A nanobody against a biotin carboxylase N-terminal domain

The target was a biotin carboxylase N-terminal domain-containing protein from Enterobacteriaceae.

Target sequence: MKFSKILVANRGEIAVRVMQTAKAMGYQTVAVYSDADRNARHVQEADEAVYIGASKVSESYLSIAKIIEACKKTGADAVHPGYGFLSENTVFAQACIANQITFI

Starting nanobody: QVQLQESGGGLVQAGGSLRLSCAASGSINSDYGVGWYRQAPGKEREQVAGILGDSFTKYADSVKGRFTISRDNDTVYLQMNSLKPEDTAVYYCAAMDYFGPPGIPREQYWGQGTQVTVSS

Predicted starting complex, target first:
């Protein structure tokens, strides 16, 4: 009943590989993108996509607030950070928990 | 490589319960998604449950409310309650990693299956 939707908070090959596994396991996927990535493969391959800001990673992929907002807009139940970016950020993990988003 | 082994199948009366286990010979940490699948005679294999990370679960509509997938390190469980004759099938676990070395195709690992038979 409840569709299981995962937002991948990353880009490029990292995001594509996470999405491929999620899709193989029957999950819906959400991509995020910056101005630099609007037409990237990971955006084209996701079920949904959300703009998160400027090309500079500090204004997009590293912005906890923008990632959480993207989850809320799409109804994503979980976030997978991939490698790098927010993947080892405990503040981000706690923000996900506080917003009822599973941090994978 | 990872080898998966299911256990816990058997014969049970309708309304009964079984708990399946999927044990790995290698590590299947949080970097693996794991699913339970089943195939009844004459039917296509279908996913009944999946888990990503430690707690992000999903279920087929036909088993929702009756089956629970859970994970304890390298062992994944499927608790099956209120079993029906329609649940009779061979049950398989499968694992797929999220990441792999660049240029190396990812592989999905499957167990050999365990028979579940639910009698009327």
């Amino acid at each position: 009943m409840k569709f299981s939707k995962i937002l991948v908070a990353n880009r490029g090959e990292i995001a594509v590989r996470v999405m491929q596994t999620a899709k193989a396991m029957g999950y819906q996927t959400v991509a995020v993108y910056s101005d630099a990535d609007r037409n990237a493969r990971h955006v084209q391959e996701a079920d949904e996509a959300v703009y998160i800001g400027a090309s500079k990673v500090s204004e997009s992929y590293l912005s906890i607030a923008k990632i959480i907002e993207a989850c809320k807009k799409t109804g994503a139940d979980a976030v997978h950070p991939g490698y790098g970016f927010l993947s080892e950020n405990t503040v981000f993990a706690q923000a996900c928990i506080a917003n009822q988003i599973t941090f994978i | 490589q990872v080898q998966l082994q299911e256990s816990g199948g058997g014969l049970v009366q309708a309304g009964g319960s079984l708990r399946l286990s999927c044990a790995a010979s290698g590590s299947i940490n949080s970097d693996y998604g794991v699913g339970w699948y089943r195939q009844a005679p004459g039917k296509e294999r279908e996913q009944v449950a999946g888990i990503l990370g430690d707690s992000f679960t999903k279920y087929a509509d036909s088993v929702k409310g009756r089956f629970t997938i859970s994970r304890d390190n390298d062992t994944v469980y499927l608790q099956m309650n209120s079993l029906k004759p329609e649940d009779t099938a061979v049950y398989y676990c499968a694992a797929m990693d999220y990441f792999g070395p660049p240029g190396i195709p990812r592989e999905q690992y499957w167990g050999q299956g365990t028979q579940v038979t639910v009698s009327s």

Residues are numbered sequentially along each chain, without an antibody numbering scheme. All structures and outcomes here came from computer prediction, and none was measured.

The starting nanobody laid CDR3 along a target helix. Its M96 touched the target's T21 and A24, while Y98 and F99 reached past V18 to H80, and the loop's backbone hydrogen-bonded to R17 and T21. From CDR2, L52 and F56 shared the target's Y27 and I104, and framework Q47 hydrogen-bonded to the backbone of target M25. Each variant was compared with the parent, the best design up to that point. All mutations were in the nanobody.

1. The first variant combined G50D and S55A in CDR2 with R106Y in CDR3. G50 had grazed the target's Y27 and S55 its T102, while R106 sat near the like-charged target R17. Computed binding went down. The variant had no reliable placement on the target, so any benefit from removing the charge pairing could not be separated from the CDR2 changes.

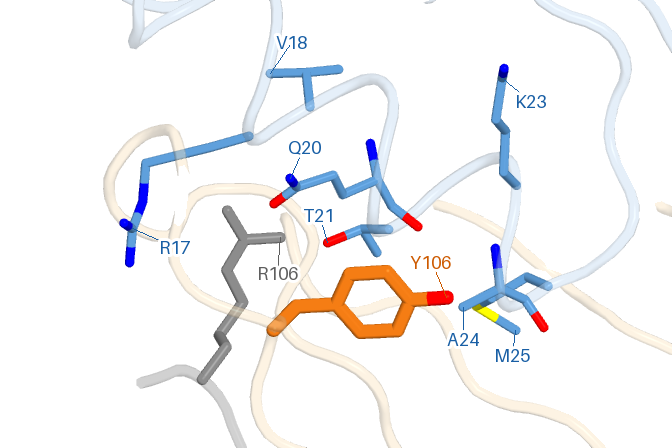
R106Y near target R17, Q20 and T21, overlaid on the parent's pose, with the old side chain gray, the new one orange and target residues blue. The close-ups each come from a single predicted structure, whose polar contacts are dashed; the discussion ignores those that don't recur across predictions.

2. R106Y was next paired with F56L and G100Y. In CDR2, F56 had covered the target's S4, Y27, D77, A78, T102 and I104, and in CDR3, G100 had made a backbone hydrogen bond to target R17. This variant underperformed in silico, and its position was uncertain. A bulky ring replacing glycine may have distorted the loop, though neither companion mutation could be ruled out.

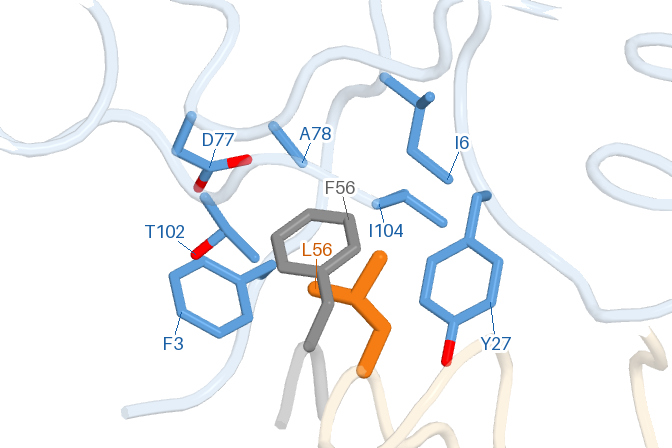
F56L among target Y27, D77, A78 and T102.

3. G50R, S55G and G100Q changed the two light CDR2 contacts with target Y27 and T102, along with the glycine bonded to target R17. The combination came out behind in the prediction, with no dependable binding geometry. Long side chains had replaced two glycines, and either might have lacked room.

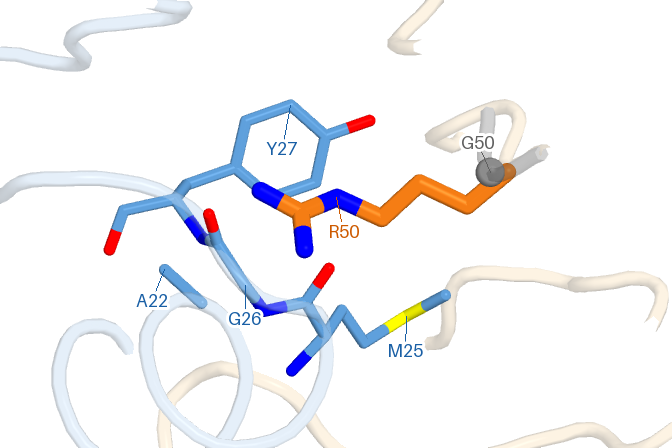
G50R beside target M25, G26 and Y27, overlaid on the parent's pose.

4. F99P and R106H both fell in CDR3. F99 had rested against the target's V18, H80, G82 and Y83, with R106 close to its R17. Predicted binding was reduced, and no convincing pose emerged. Proline has less reach than phenylalanine and constrains the backbone, a plausible cost, but the histidine may have contributed too.

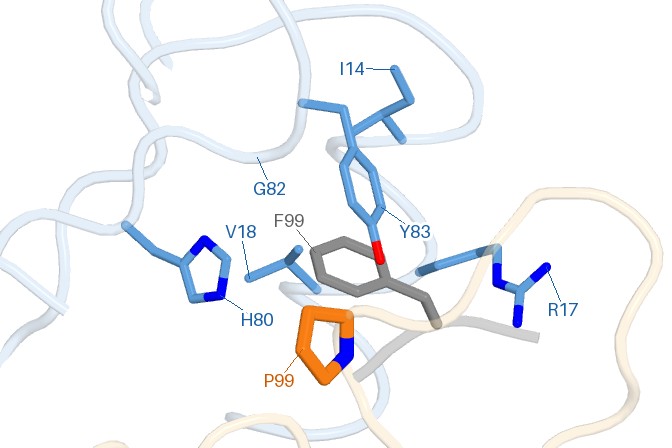
F99P facing target V18, H80, G82 and Y83.

5. P105R alone replaced a CDR3 proline that had no consistent contact with the target. The variant was predicted to bind worse and could not be placed with confidence. The contacts offered no explanation.

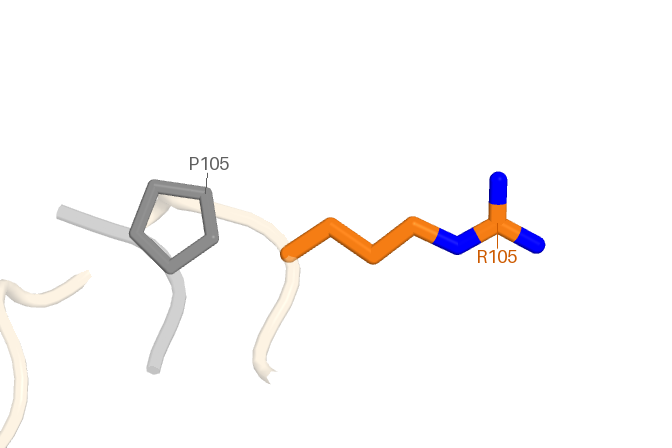
P105R, with no target residue close enough to draw.

6. D31N, F56N and Y98W spanned all three CDRs. D31 had made no lasting target contact, F56 had covered the patch around target Y27 and D77, and Y98 had touched target V18, T21 and H80. The variant outperformed the parent in silico and took its place. W98 lay against the target's I6, T21, A22, M25, H80 and I104, and N56 hydrogen-bonded to T102 and the backbone of D77. N31 stayed clear. The nanobody's L52, K58 and M96 also gained contact with target I6, F3 and M25, respectively. A larger ring probably filled the mostly nonpolar hollow better while an amide suited its polar rim, although the mutations were not separated here.

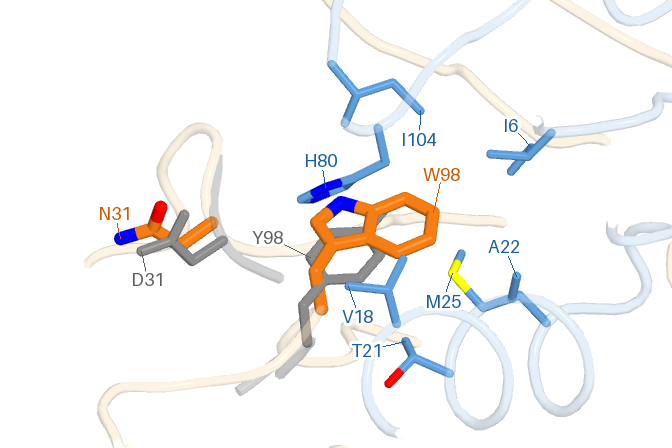
Y98W and D31N, with target I6, T21, A22, M25, H80 and I104.

7. N56D turned the amide that bonded to target T102 and the D77 backbone into a carboxylate. Computed binding went down sharply, leaving no trustworthy pose. The two side chains are nearly the same shape, so the likely causes were the lost hydrogen-bond donor and a negative charge beside target D77.

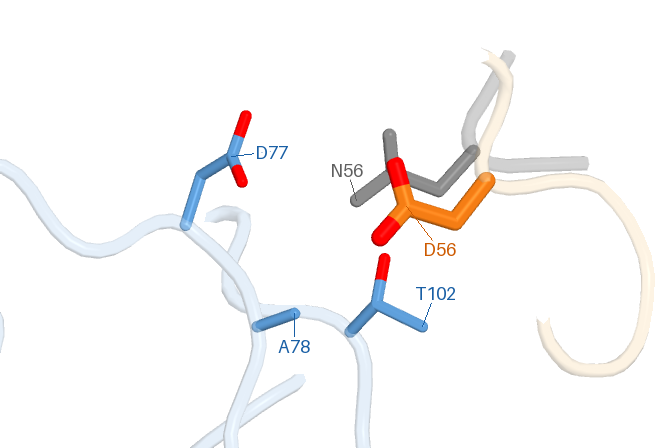
N56D next to target D77, A78 and T102, overlaid on the parent's pose.

8. F99D replaced the ring lying on target V18, H80, G82 and Y83, at a residue whose backbone now bonded to target R17. The variant came out far behind in the prediction and had no settled position. Even with R17 nearby, a short charged group was probably a poor substitute for nonpolar packing.

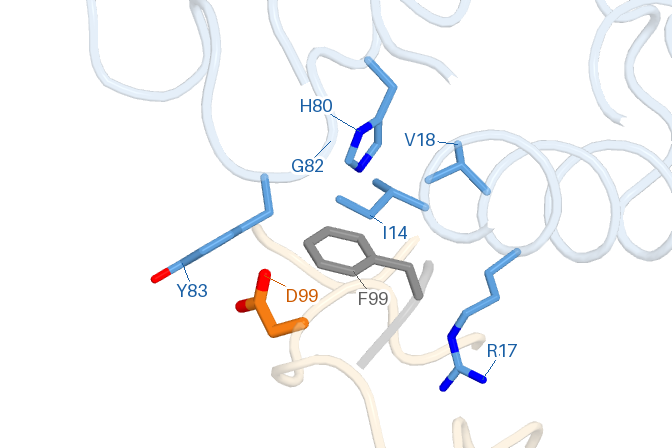
F99D near target I14, R17, V18 and Y83, overlaid on the parent's pose.

9. G50Y put an aromatic ring where CDR2 had only brushed target Y27. Predicted binding was greatly reduced, without a credible pose. Acidic, basic and aromatic residues here had now all appeared in losing variants, suggesting too little space for them, though only tyrosine was tested alone.

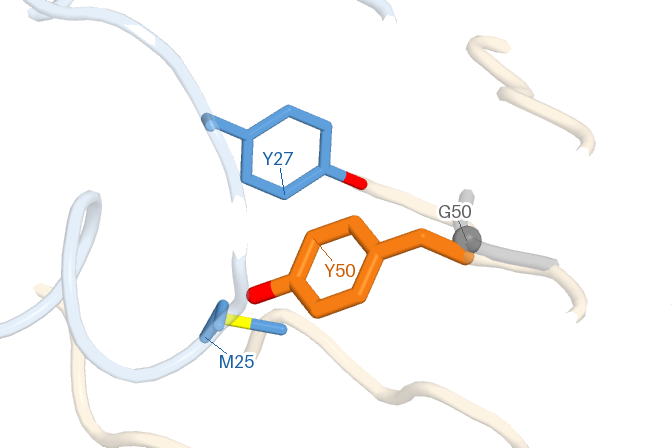
G50Y beside target M25 and Y27, overlaid on the parent's pose.

10. N56K came with M96T and Q108I in CDR3. N56 had bonded to target D77 and T102, M96 had lain on target A24 and M25, and Q108 had no regular partner. The set was predicted to bind worse, and its placement was unreliable. Lysine may have been too long to reproduce the amide's bonds, or threonine too short to reach the helix.

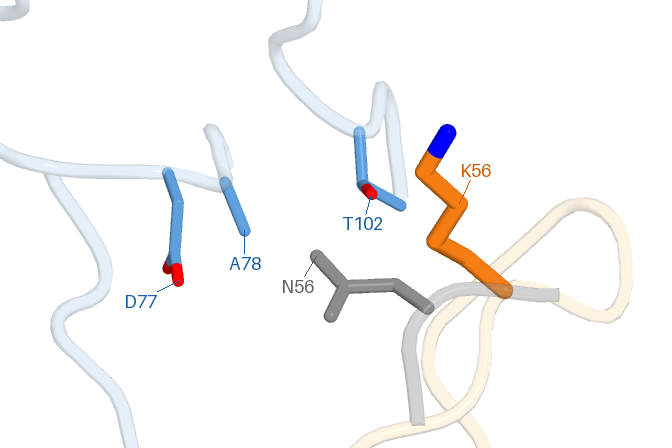
N56K near target D77, A78 and T102.

11. F99Y added just a hydroxyl to the ring that touched target V18, H80, G82 and Y83. The variant underperformed badly in silico, with no clear pose. The site seemed to leave little room at the ring's tip, or to offer no partner for a polar group there.

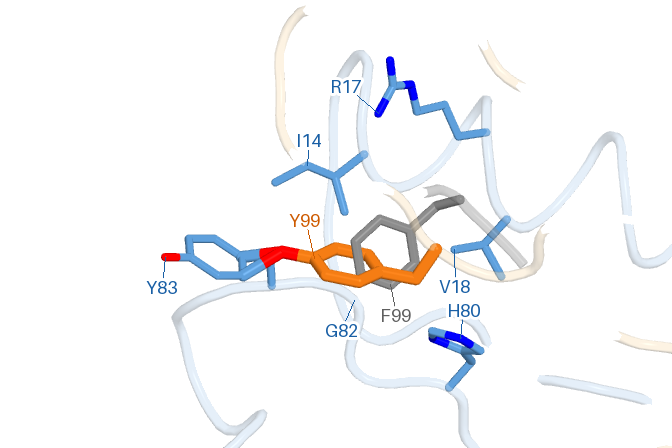
F99Y facing target V18, H80, G82 and Y83.

12. I104R changed a CDR3 isoleucine that made only glancing contact with target R17. Predicted binding was improved, and this became the parent. The new arginine hardly touched R17 either. Elsewhere, framework D61 picked up target M1, and W98 lost target M25. These shifts did not clearly account for the gain.

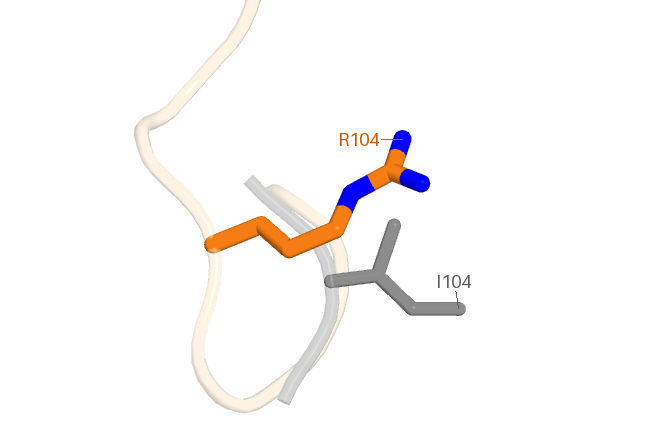
The nanobody's I104R in superposed models, with no target residue close enough to draw.

13. G53Y enlarged a CDR2 glycine that skimmed target T102. Computed binding fell steeply, and the nanobody found no secure position. Tyrosine may have crowded the target or disturbed a backbone shape that needed glycine.

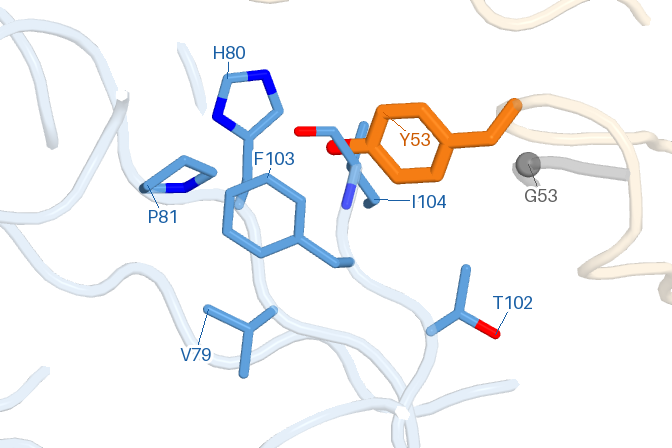
G53Y near target H80, T102 and I104, overlaid on the parent's pose.

14. W98Y restored the starting residue where tryptophan had been touching target I6, T21, A22, H80 and I104. The reversion was predicted to bind much worse and gave no reliable pose. This isolated the value of W98 in this parent, probably because its double ring spanned a hollow that tyrosine only partly filled.

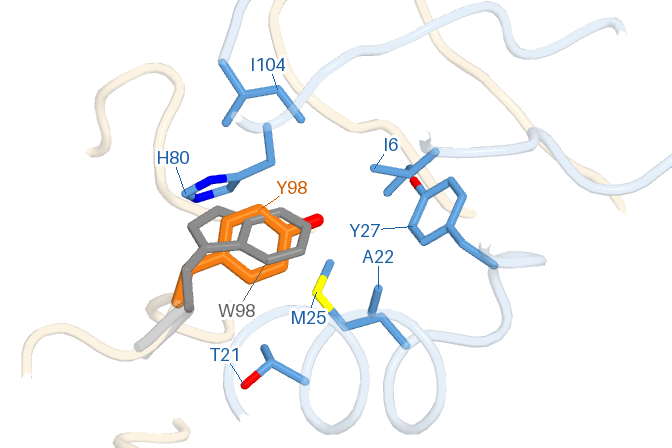
W98Y among target I6, T21, A22, H80 and I104.

15. L52F, N56T and F99L were made together. L52 had nestled against target I6, Y27 and I104, N56 had bonded to target S4, T102 and the D77 backbone, and F99 had occupied the patch by target V18 and Y83. The variant came out well behind in the prediction, with its placement unresolved. Crowding at 52 or lost hydrogen bonds at 56 were possible causes, but no single mutation could be blamed.

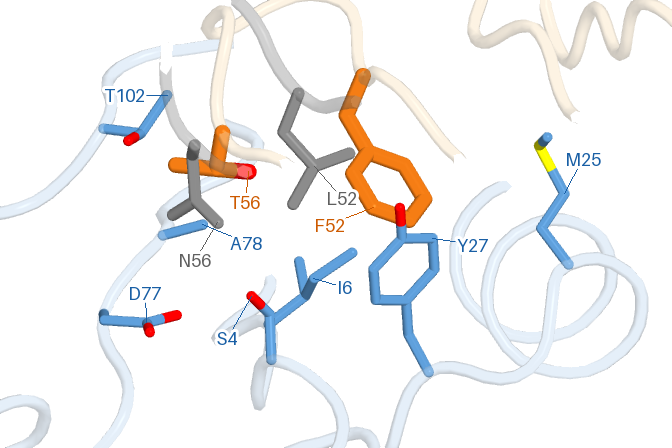
L52F and N56T near target I6, Y27, D77 and T102, overlaid on the parent's pose.

16. G33A in CDR1 joined F99L and Q108I. G33 and Q108 had only just reached target M25 and A24, respectively, and F99 had covered target V18, H80, G82 and Y83. Computed binding went up by a large margin, and all three were carried forward. A33 now pressed on target M25, and I108 on A24 and M25. L99 gave up H80 but kept its other contacts, including the backbone bond to R17. W98 gained target V18, while R106 stopped packing against target Q20 and T21. Extra nonpolar cover on the helix was a plausible reason for the gain. F99L and Q108I had each appeared in a losing set, so the accompanying mutations evidently mattered.

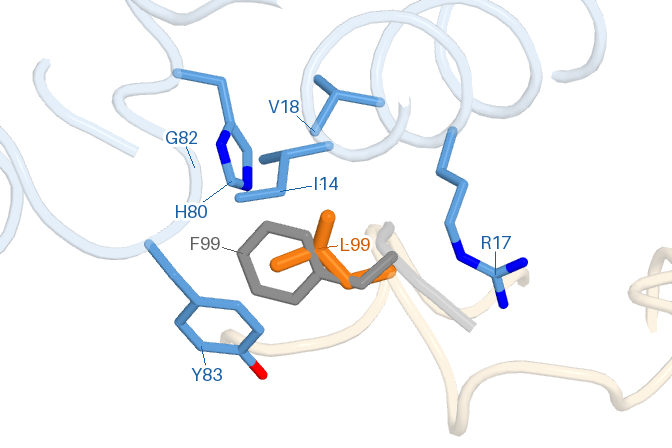
F99L near target I14, V18, G82 and Y83.

17. N56F, W98L and P101S altered the amide bonded to target D77 and T102, the ring in the hollow by target I6, and a CDR3 proline whose backbone bonded to target R17. Predicted binding was strongly reduced. F56 touched target Y27, D77, A78 and T102 without hydrogen bonds. L98 kept target T21 and H80 and made a backbone bond with V18, but no longer reached I6, A22 or I104. S101 retained the R17 bond. L99 gained target H80, while L52 lost target I6 and I104, and K58 lost F3. An underfilled hollow and missing polar bonds probably shared the responsibility.

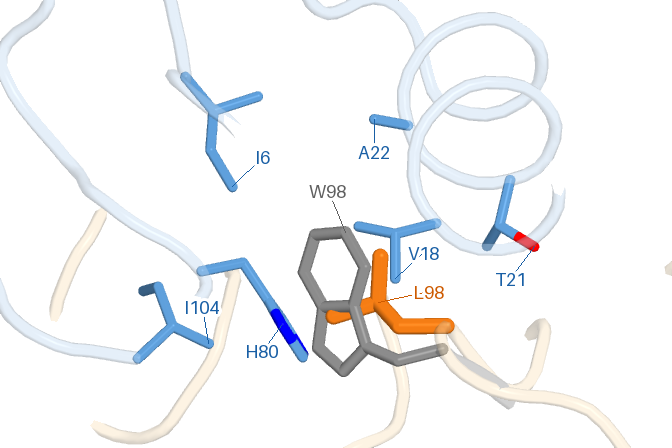
W98L among target I6, V18, T21, A22, H80 and I104.

18. D97E and P105R changed two CDR3 residues. The backbone of D97 had bonded to target T21, and P105 had no stable target contact. The pair came out ahead in the prediction and was kept. E97 made the same backbone bond and R105 stayed off the target, so the contacts did not explain the result. Since P105R alone had lost in the starting design, either D97E or the changed background presumably made the difference.

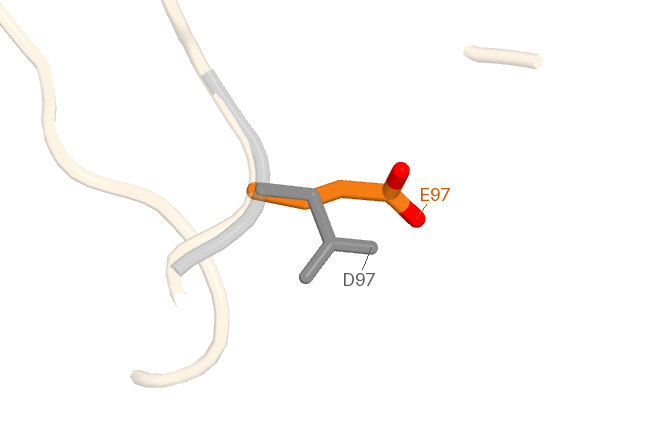
D97E, with no target residue close enough to draw.

Variant 18 was the best overall, with a confidently modelled interface and far better predicted binding than the start. It carried D31N, G33A, F56N, D97E, Y98W, F99L, I104R, P105R and Q108I.

Final nanobody: QVQLQESGGGLVQAGGSLRLSCAASGSINSNYAVGWYRQAPGKEREQVAGILGDSNTKYADSVKGRFTISRDNDTVYLQMNSLKPEDTAVYYCAAMEWLGPPGRRREIYWGQGTQVTVSS

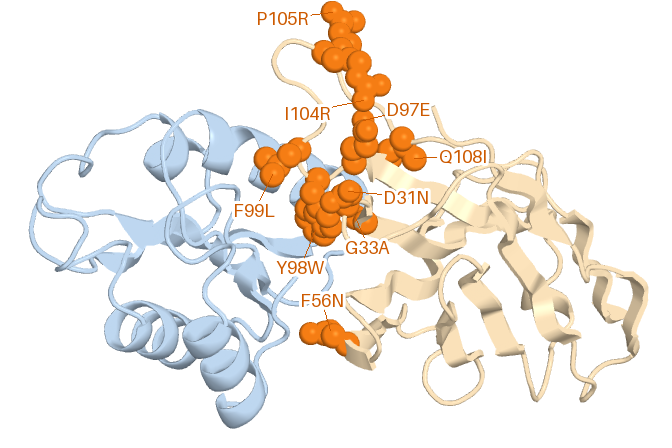
The final complex, with the target pale blue, the nanobody pale orange and side chains that differ from the start as orange spheres.

On this target, the predictions favored tryptophan at nanobody position 98, filling the hollow lined by target I6, V18, T21, A22, H80 and I104. Position 99 suited a nonpolar residue against target V18, G82 and Y83, with leucine in the best design. Nonpolar A33, M96 and I108 covered the target helix around A24 and M25, and L52 met target I6, Y27 and I104.

At the polar edge, the models preferred asparagine at 56, hydrogen-bonded to target D77 and T102, with K58 forming a salt bridge to D77. The CDR3 backbone held target R17 and T21. R106 ended up hydrogen-bonded to target Q20, T21 and the R17 backbone despite the like charge nearby, and no variant replacing it came out ahead.

The clearest things to avoid, by these predictions, were a smaller side chain at 98, aspartate or tyrosine at 99, a negative charge at 56, and bulk in place of G50 or G53. Replacing G100 also looked unfavorable, though it was tried only in combinations.